The target is a carph-isopro domain-containing protein from Gluconobacter.

Target sequence: MANNAEEIVEILGGPSKAARLVGVKPPSIMGWRYRGRIPTKRIPQIIEAAKRLDPPVHLEPNDFFQLEDVR

Starting antibody Fv, with heavy (HC) and light (LC) chains each numbered sequentially: VH: QVQLVQSGAEVKKPGASVKVSCKASGYTSTIDTFSWVRQAPGQGIEWMGWILFGFSSKNYAQKVQGRVTMTTDRSTSTAYMDLRSLRSDDTAVYYCARHPVVLQGDPNEELRMDVWGQGTTVTVSS VL: DVVMTQSPLSLPVTLGQPASISCRSSQSLLNSNGYTYLNWFQQRPGQSPRRLIYKVSNRDSGVPDRFSGSGSGTDFTLKISRVEAEDVGFYYCMQILNSPHTFGGGTKVEIK

Structure prediction before any mutation:
Amino acid sequence: MANNAEEIVEILGGPSKAARLVGVKPPSIMGWRYRGRIPTKRIPQIIEAAKRLDPPVHLEPNDFFQLEDVR
Amino acid sequence: QVQLVQSGAEVKKPGASVKVSCKASGYTSTIDTFSWVRQAPGQGIEWMGWILFGFSSKNYAQKVQGRVTMTTDRSTSTAYMDLRSLRSDDTAVYYCARHPVVLQGDPNEELRMDVWGQGTTVTVSS
Amino acid sequence: DVVMTQSPLSLPVTLGQPASISCRSSQSLLNSNGYTYLNWFQQRPGQSPRRLIYKVSNRDSGVPDRFSGSGSGTDFTLKISRVEAEDVGFYYCMQILNSPHTFGGGTKVEIK
Repeated sequence: MANNAEEIVEILGGPSKAARLVGVKPPSIMGWRYRGRIPTKRIPQIIEAAKRLDPPVHLEPNDFFQLEDVR
Repeated sequence: QVQLVQSGAEVKKPGASVKVSCKASGYTSTIDTFSWVRQAPGQGIEWMGWILFGFSSKNYAQKVQGRVTMTTDRSTSTAYMDLRSLRSDDTAVYYCARHPVVLQGDPNEELRMDVWGQGTTVTVSS
Repeated sequence: DVVMTQSPLSLPVTLGQPASISCRSSQSLLNSNGYTYLNWFQQRPGQSPRRLIYKVSNRDSGVPDRFSGSGSGTDFTLKISRVEAEDVGFYYCMQILNSPHTFGGGTKVEIK
């Protein structure tokens, strides 16, 4: 299973900081990590949130997915 | 104190590949952006891309998109830049640089310091 | 892409005298987080680039007080209050607000 959710959450500073930066509740972050997938509707919101890091981090939609073989 | 040591000079023929390494010494665990830039003889500095150390998140300059792969290895504290299908206009000194990502108000000034490697000369000629 | 324009391209100076380098960006470098992401780099002859100034006016550790940065929006200046022999080399401004990150064309500082 690809788990870009873990990477993205770490880039944003961990679950608590990511929740504050993105503007969601911590259980939402934990749900993304558990499923290993960030909801597609949240991707633009997270990209904009990462630009507010210091210095800015420029994520692209492709950063939310990993290449892996489908079984 | 972080230092970046790059691999040695390379001479390549058109069509070959080169992989430049950038080893961080004194490195401690933080979220770091590693950038690669290059400087052709007598020219200014051209940005090639960045990678978050230890993560898959990366971004490449359009000019080299499709020919470059940037990777990292946590176990050796090393960043890599692999440039394929070399052309004569890829002749340059290649630099890696470390840019930490810091939270607002972080008092540790070392976490905000840029560090640059010594450069790796890559010459592409027939 | 954000275009960074430096002037002058060449700056001969007398030892002990001030030097001033201008950088203009094609669009504002102010982020919604309140910071302006304009950096200055020094490249001495035969050496790698070294960041001197980040976020317009903040000196990196170990950078002498004679270097200062100022500006806002799209217009920025690097000043050396009293040029020393070791200051010979190229100076670049760089923006990191937008990807791709872009550099100015450089300014050569030399002793006349």

All structures and effects on binding were computed from a model's predictions, and none was measured.

The first design was HC Ile31Asn + Leu52Gly + Val101Ile. Ile31 had grazed target Glu10 and Ile11, Leu52 had rested on Ile11, and Val101 on target Val57. According to the model, the combination likely diminished binding severely. No reliable pose emerged to explain why, though stripping hydrophobic cover from Ile11 may have contributed.

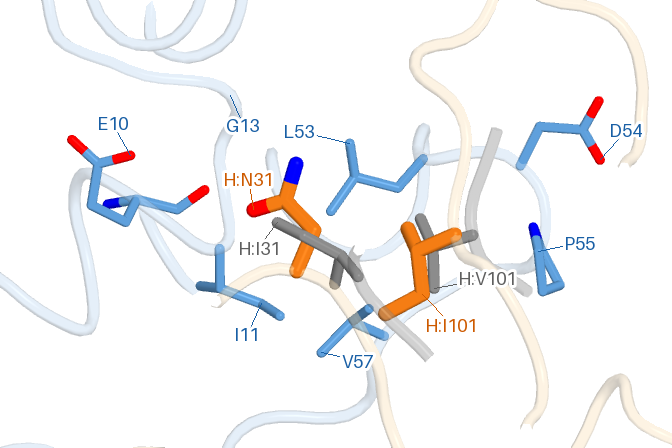
HC Val101Ile and Ile31Asn near target Glu10, Ile11 and Val57, with old side chains gray, new ones orange and target residues blue. In every panel, a dashed line is a polar contact in that particular model; the discussion ignores those that don't recur across predictions.

HC Ser57Val changed a CDR-H2 serine lying against target Asp63. In silico, the edit raised affinity, and it entered the parent sequence. Valine kept that contact and reached target Ile11 and Leu59, probably suiting this hydrophobic patch better than a hydroxyl did. LC Ile96 also gained contact with target Pro55.

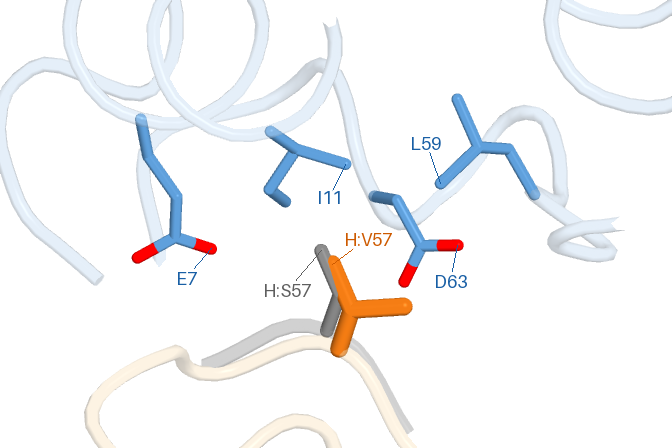
HC Ser57Val with target Ile11, Leu59 and Asp63.

HC Trp50His shrank a CDR-H2 ring that leaned on target His58. The edit was predicted to be binding-neutral and was not kept. Histidine made no stable target contact, suggesting that the tryptophan's packing contributed little.

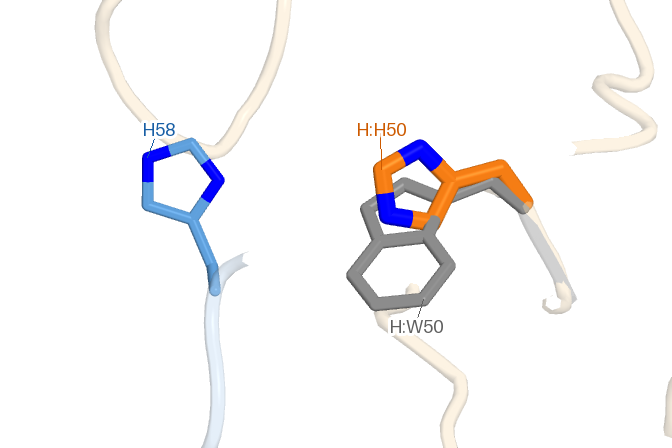
HC Trp50His beside target His58.

Next came HC Phe55Lys + HC Gln104Trp + LC Asn33Tyr. On the target, Phe55 had covered Glu7, Glu10 and Ile11, the Gln104 backbone had hydrogen-bonded to Lys17, and Asn33 to the backbone of Arg52 and Leu53. Computed binding seemed weaker than for the parent sequence. Lysine formed a salt bridge with Glu10 and tryptophan met target Leu21, but those hydrogen bonds disappeared, as did one from LC Asn31 to target Lys51. The losses may have outweighed the gains.

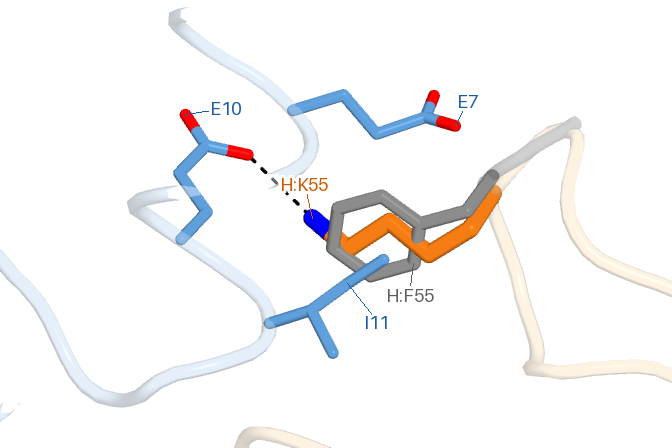
HC Phe55Lys with target Glu7, Glu10 and Ile11.

HC Thr33Tyr enlarged a CDR-H1 residue with no consistent target contact. When introduced, it improved predicted binding, and it was carried forward. Tyrosine lay against target Pro55 and hydrogen-bonded to the backbone of Pro56 and His58, while HC Val101 also reached Pro55. The longer side chain apparently bridged a gap, offering this loop both a ring and a hydroxyl.

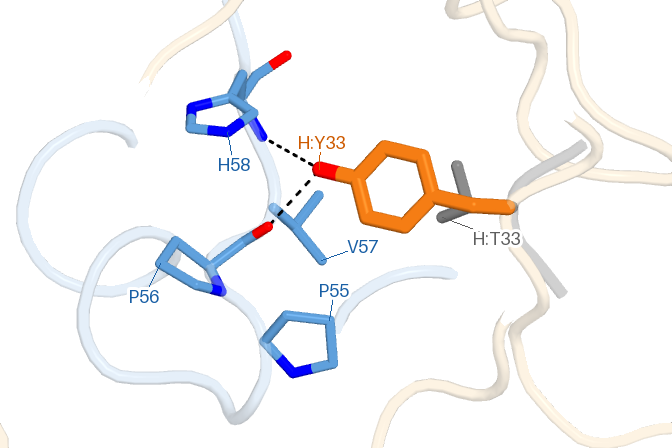
HC Thr33Tyr with target Pro55, Pro56 and His58.

LC Ser99Ala removed the hydroxyl from a CDR-L3 residue touching target His58. The model indicated impaired binding. Alanine only brushed His58, and new hydrogen bonds elsewhere, including HC Asn59 to target Glu60, apparently did not make up for the looser fit.

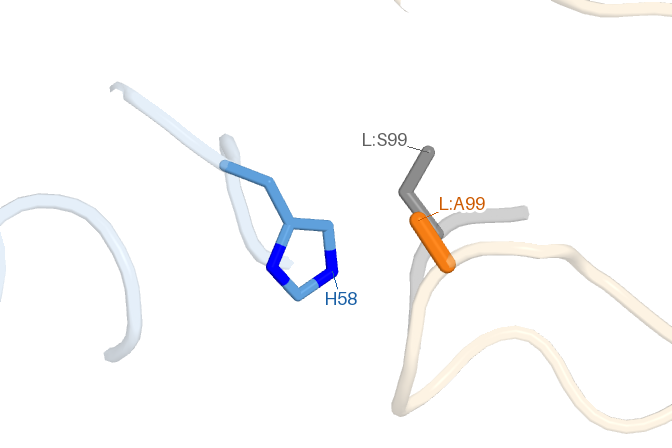
LC Ser99Ala beside target His58.

HC Leu103Tyr + LC Asn33Thr + LC Tyr37Gly altered CDR-H3 and CDR-L1. Leu103 had touched target Gly13, Asn33 had bonded to the target backbone, and Tyr37 had hydrogen-bonded to target Asp54 while covering Pro55 and Pro56. In silico, the set lowered affinity. The new tyrosine spread over target Leu12, Lys17 and Leu53, but threonine lost the backbone bonds and glycine made no lasting contact. The LC losses were the likelier cause, though no edit was isolated.

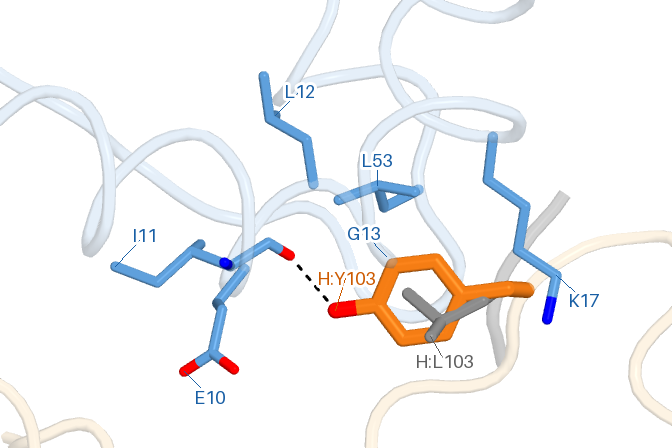
HC Leu103Tyr with target Leu12, Gly13, Lys17 and Leu53.

HC Pro100Ala replaced a CDR-H3 proline that only skimmed target Asp54 and Pro55. From what the model said, it likely diminished binding. Alanine skimmed the same residues, so the contacts did not explain the drop; proline may have helped shape the loop.

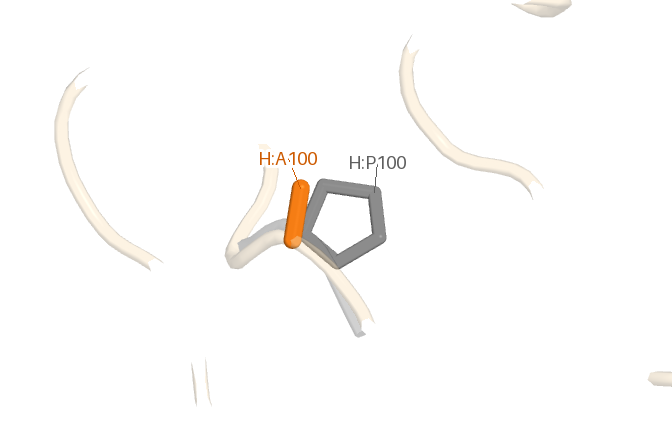
HC Pro100Ala, with no target residue close enough to draw.

HC Ile31Val + HC Phe55Ile + LC Tyr37Trp changed two residues over target Ile11 and the tyrosine bonded to target Asp54. The combination was a predicted loss for binding. Valine shifted to target Glu10, and isoleucine kept the phenylalanine's partners. Tryptophan preserved the packing but not the Asp54 hydrogen bond, one plausible cost among these edits.

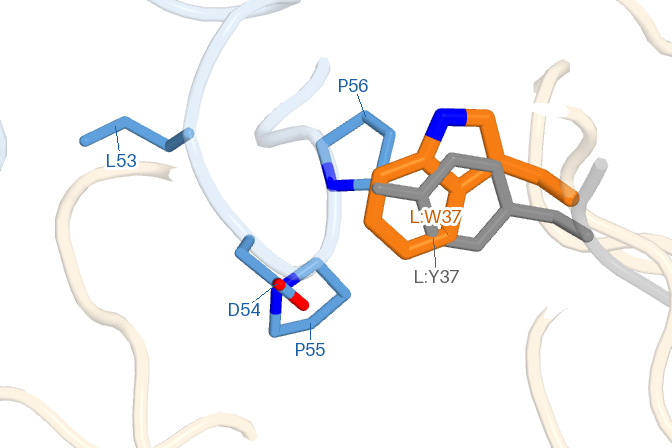
LC Tyr37Trp with target Asp54, Pro55 and Pro56.

In HC Pro100Ala + LC Leu97Ile + LC Ser99Pro, the first two positions had lightly touched the target's Asp54 to His58 stretch, and Ser99 had rested on His58. Modelled binding strength seemed lower than for the parent sequence. The Ile97 backbone bonded to His58 and Pro99 lay against it, but HC Tyr33 lost its bond to that residue and HC Trp50 its contact. Pro100Ala, already unfavorable alone, could have accounted for the result.

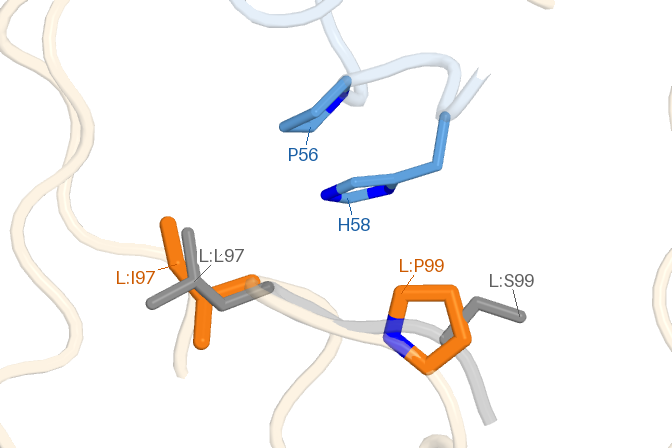
LC Leu97Ile + Ser99Pro with target Pro56 and His58.

LC Leu97Ser put a small polar residue where leucine had grazed target Pro56 and His58. In this binder it had no appreciable effect on predicted binding and was not retained. Serine made the same faint contacts, suggesting that this side chain mattered little.

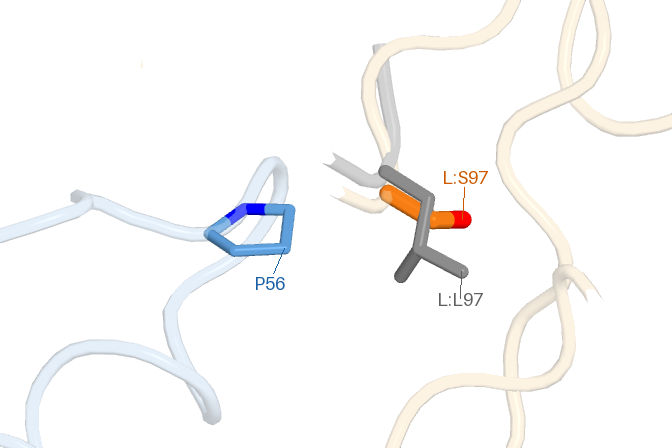
LC Leu97Ser near target Pro56.

HC Leu103Phe enlarged the CDR-H3 residue resting on target Gly13. The model returned essentially unaltered binding, and the parent sequence stood. Phenylalanine also reached target Leu12, Lys17 and Leu53, but HC Tyr33 lost its bond to target His58 and HC Val101 left target Pro55, perhaps cancelling the benefit.

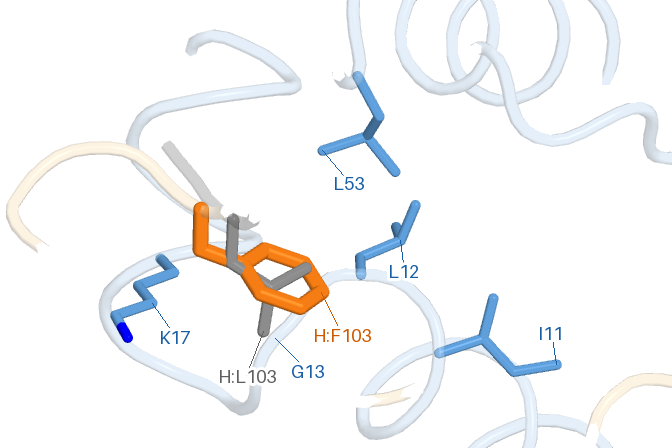
HC Leu103Phe with target Leu12, Gly13, Lys17 and Leu53.

HC Val57Leu + HC Asn59Ser + LC Leu97Met followed. The valine had sat against target Ile11, Leu59 and Asp63, while Asn59 had scarcely reached target Glu60, and Leu97 target Pro56 and His58. By the model's account, the edits likely weakened binding. Leucine and methionine kept their predecessors' partners, and serine had none. These small differences did not identify a cause.

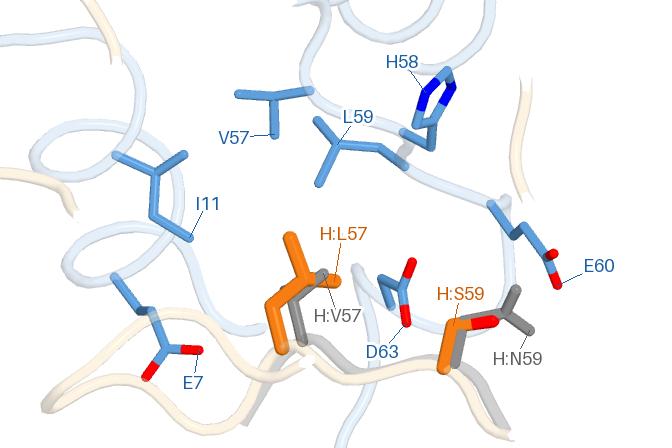
HC Val57Leu + Asn59Ser with target Ile11, Leu59, Glu60 and Asp63.

HC Val57Ser restored the original serine at the patch formed by target Ile11, Leu59 and Asp63. In silico, affinity fell sharply. Serine hydrogen-bonded to Asp63 but gave up the hydrophobic contacts, and the pose shifted, pulling HC Tyr33 off target Pro55 and His58. Valine therefore appeared to help position the whole binder.

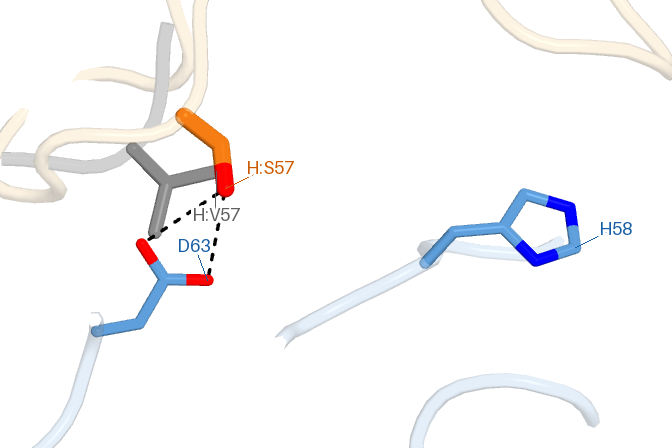
HC Val57Ser near target His58 and Asp63, with the old binder laid onto the new pose.

LC Tyr37Arg put a positive charge where tyrosine had bonded to target Asp54 and covered Pro55 and Pro56. It was a large predicted loss for binding. Arginine formed a salt bridge with Asp54 and bonded to the backbone of target Lys51 and Leu53, yet it left Pro55, and HC Tyr33 lost its backbone bonds. Charge pairing apparently could not replace the ring's fit.

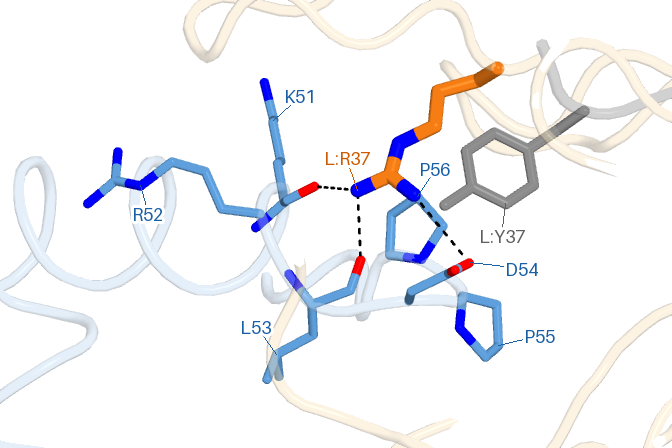
LC Tyr37Arg with target Lys51, Leu53, Asp54 and Pro56.

LC Tyr37Asp replaced the same tyrosine over target Asp54, Pro55 and Pro56 with a short acid. Computed binding seemed far weaker than for the parent sequence. Aspartate retained only Pro56, and HC Tyr33 again lost its backbone bonds. Repulsion from Asp54 was possible, but the poor showing of both charges pointed to the missing tyrosine.

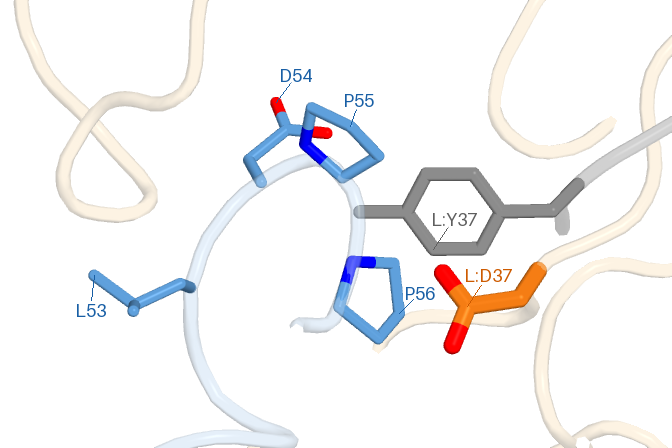
LC Tyr37Asp with target Asp54, Pro55 and Pro56.

HC Ile31Val + HC Leu103Phe + LC Asn98Gln changed residues that had touched target Ile11, Gly13 and, faintly, His58, respectively. Introduced together, they improved predicted binding and joined the parent sequence. Valine and glutamine kept the old contacts, phenylalanine added target Leu12, Lys17 and Leu53, and HC Asp106 gained a salt bridge with Lys17. Unlike with Leu103Phe alone, HC Tyr33 kept its His58 bond, which may have let the added packing count. No single edit could be credited.

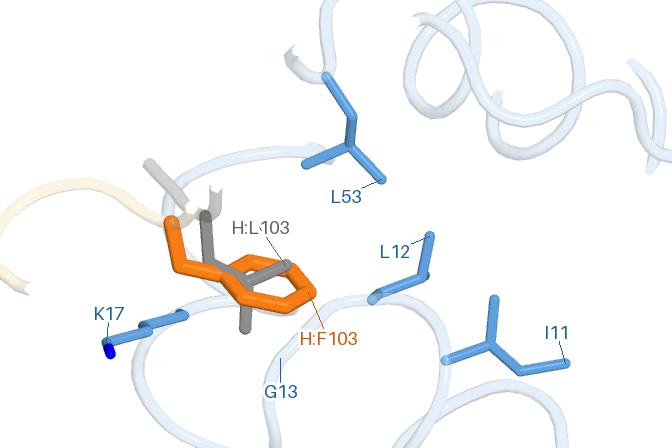
HC Leu103Phe among target Ile11, Leu12, Gly13, Lys17 and Leu53.

LC Val56Ala trimmed a CDR-L2 residue that had no persistent target contact. Model output showed about the same binding, and the edit was left out. Alanine also stayed clear of the target, as expected for a position outside the interface.

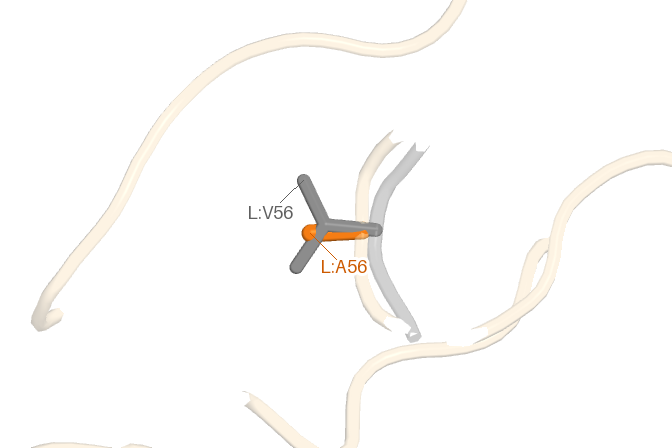
LC Val56Ala, with no target residue near enough to show.

The best design carried HC Ile31Val + Thr33Tyr + Ser57Val + Leu103Phe and LC Asn98Gln. Its interface was modelled with confidence, and it was predicted to bind far better than the starting antibody.

Final sequence: VH: QVQLVQSGAEVKKPGASVKVSCKASGYTSTVDYFSWVRQAPGQGIEWMGWILFGFSVKNYAQKVQGRVTMTTDRSTSTAYMDLRSLRSDDTAVYYCARHPVVFQGDPNEELRMDVWGQGTTVTVSS VL: DVVMTQSPLSLPVTLGQPASISCRSSQSLLNSNGYTYLNWFQQRPGQSPRRLIYKVSNRDSGVPDRFSGSGSGTDFTLKISRVEAEDVGFYYCMQILQSPHTFGGGTKVEIK

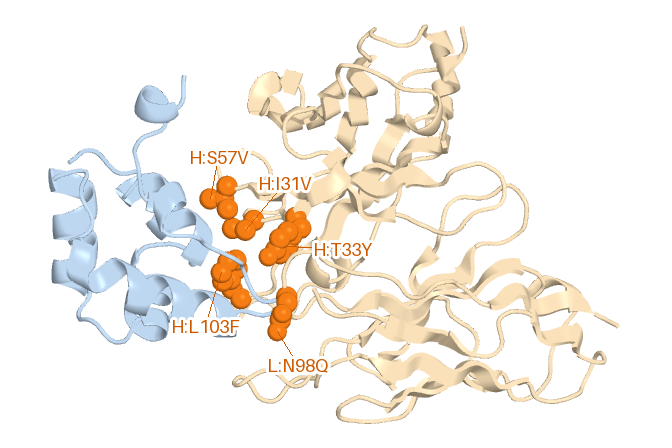
The whole final complex, with the target pale blue, the binder pale orange and side chains differing from the start as orange spheres.

Overall, the predictions favored tyrosines at HC 33 and LC 37, each combining ring packing with hydrogen bonding on the target loop from Asp54 to His58. Around them, LC Asn31 and Asn33 held the target backbone, LC Lys55 and the HC Val102 backbone engaged Asp54, and LC Ser99 met His58. The predictions also favored hydrophobic cover for target Ile11, most clearly valine at HC 57, alongside HC Val31, Leu52 and Phe55. Phenylalanine at HC 103, against target Leu12 and Lys17, was part of a gain only in combination. HC 50, LC 56 and LC 97 tolerated the single edits tried. The changes to avoid, on this computed evidence, were replacing LC Tyr37, especially with a charged residue, returning HC 57 to serine, and putting alanine at HC 100 or LC 99.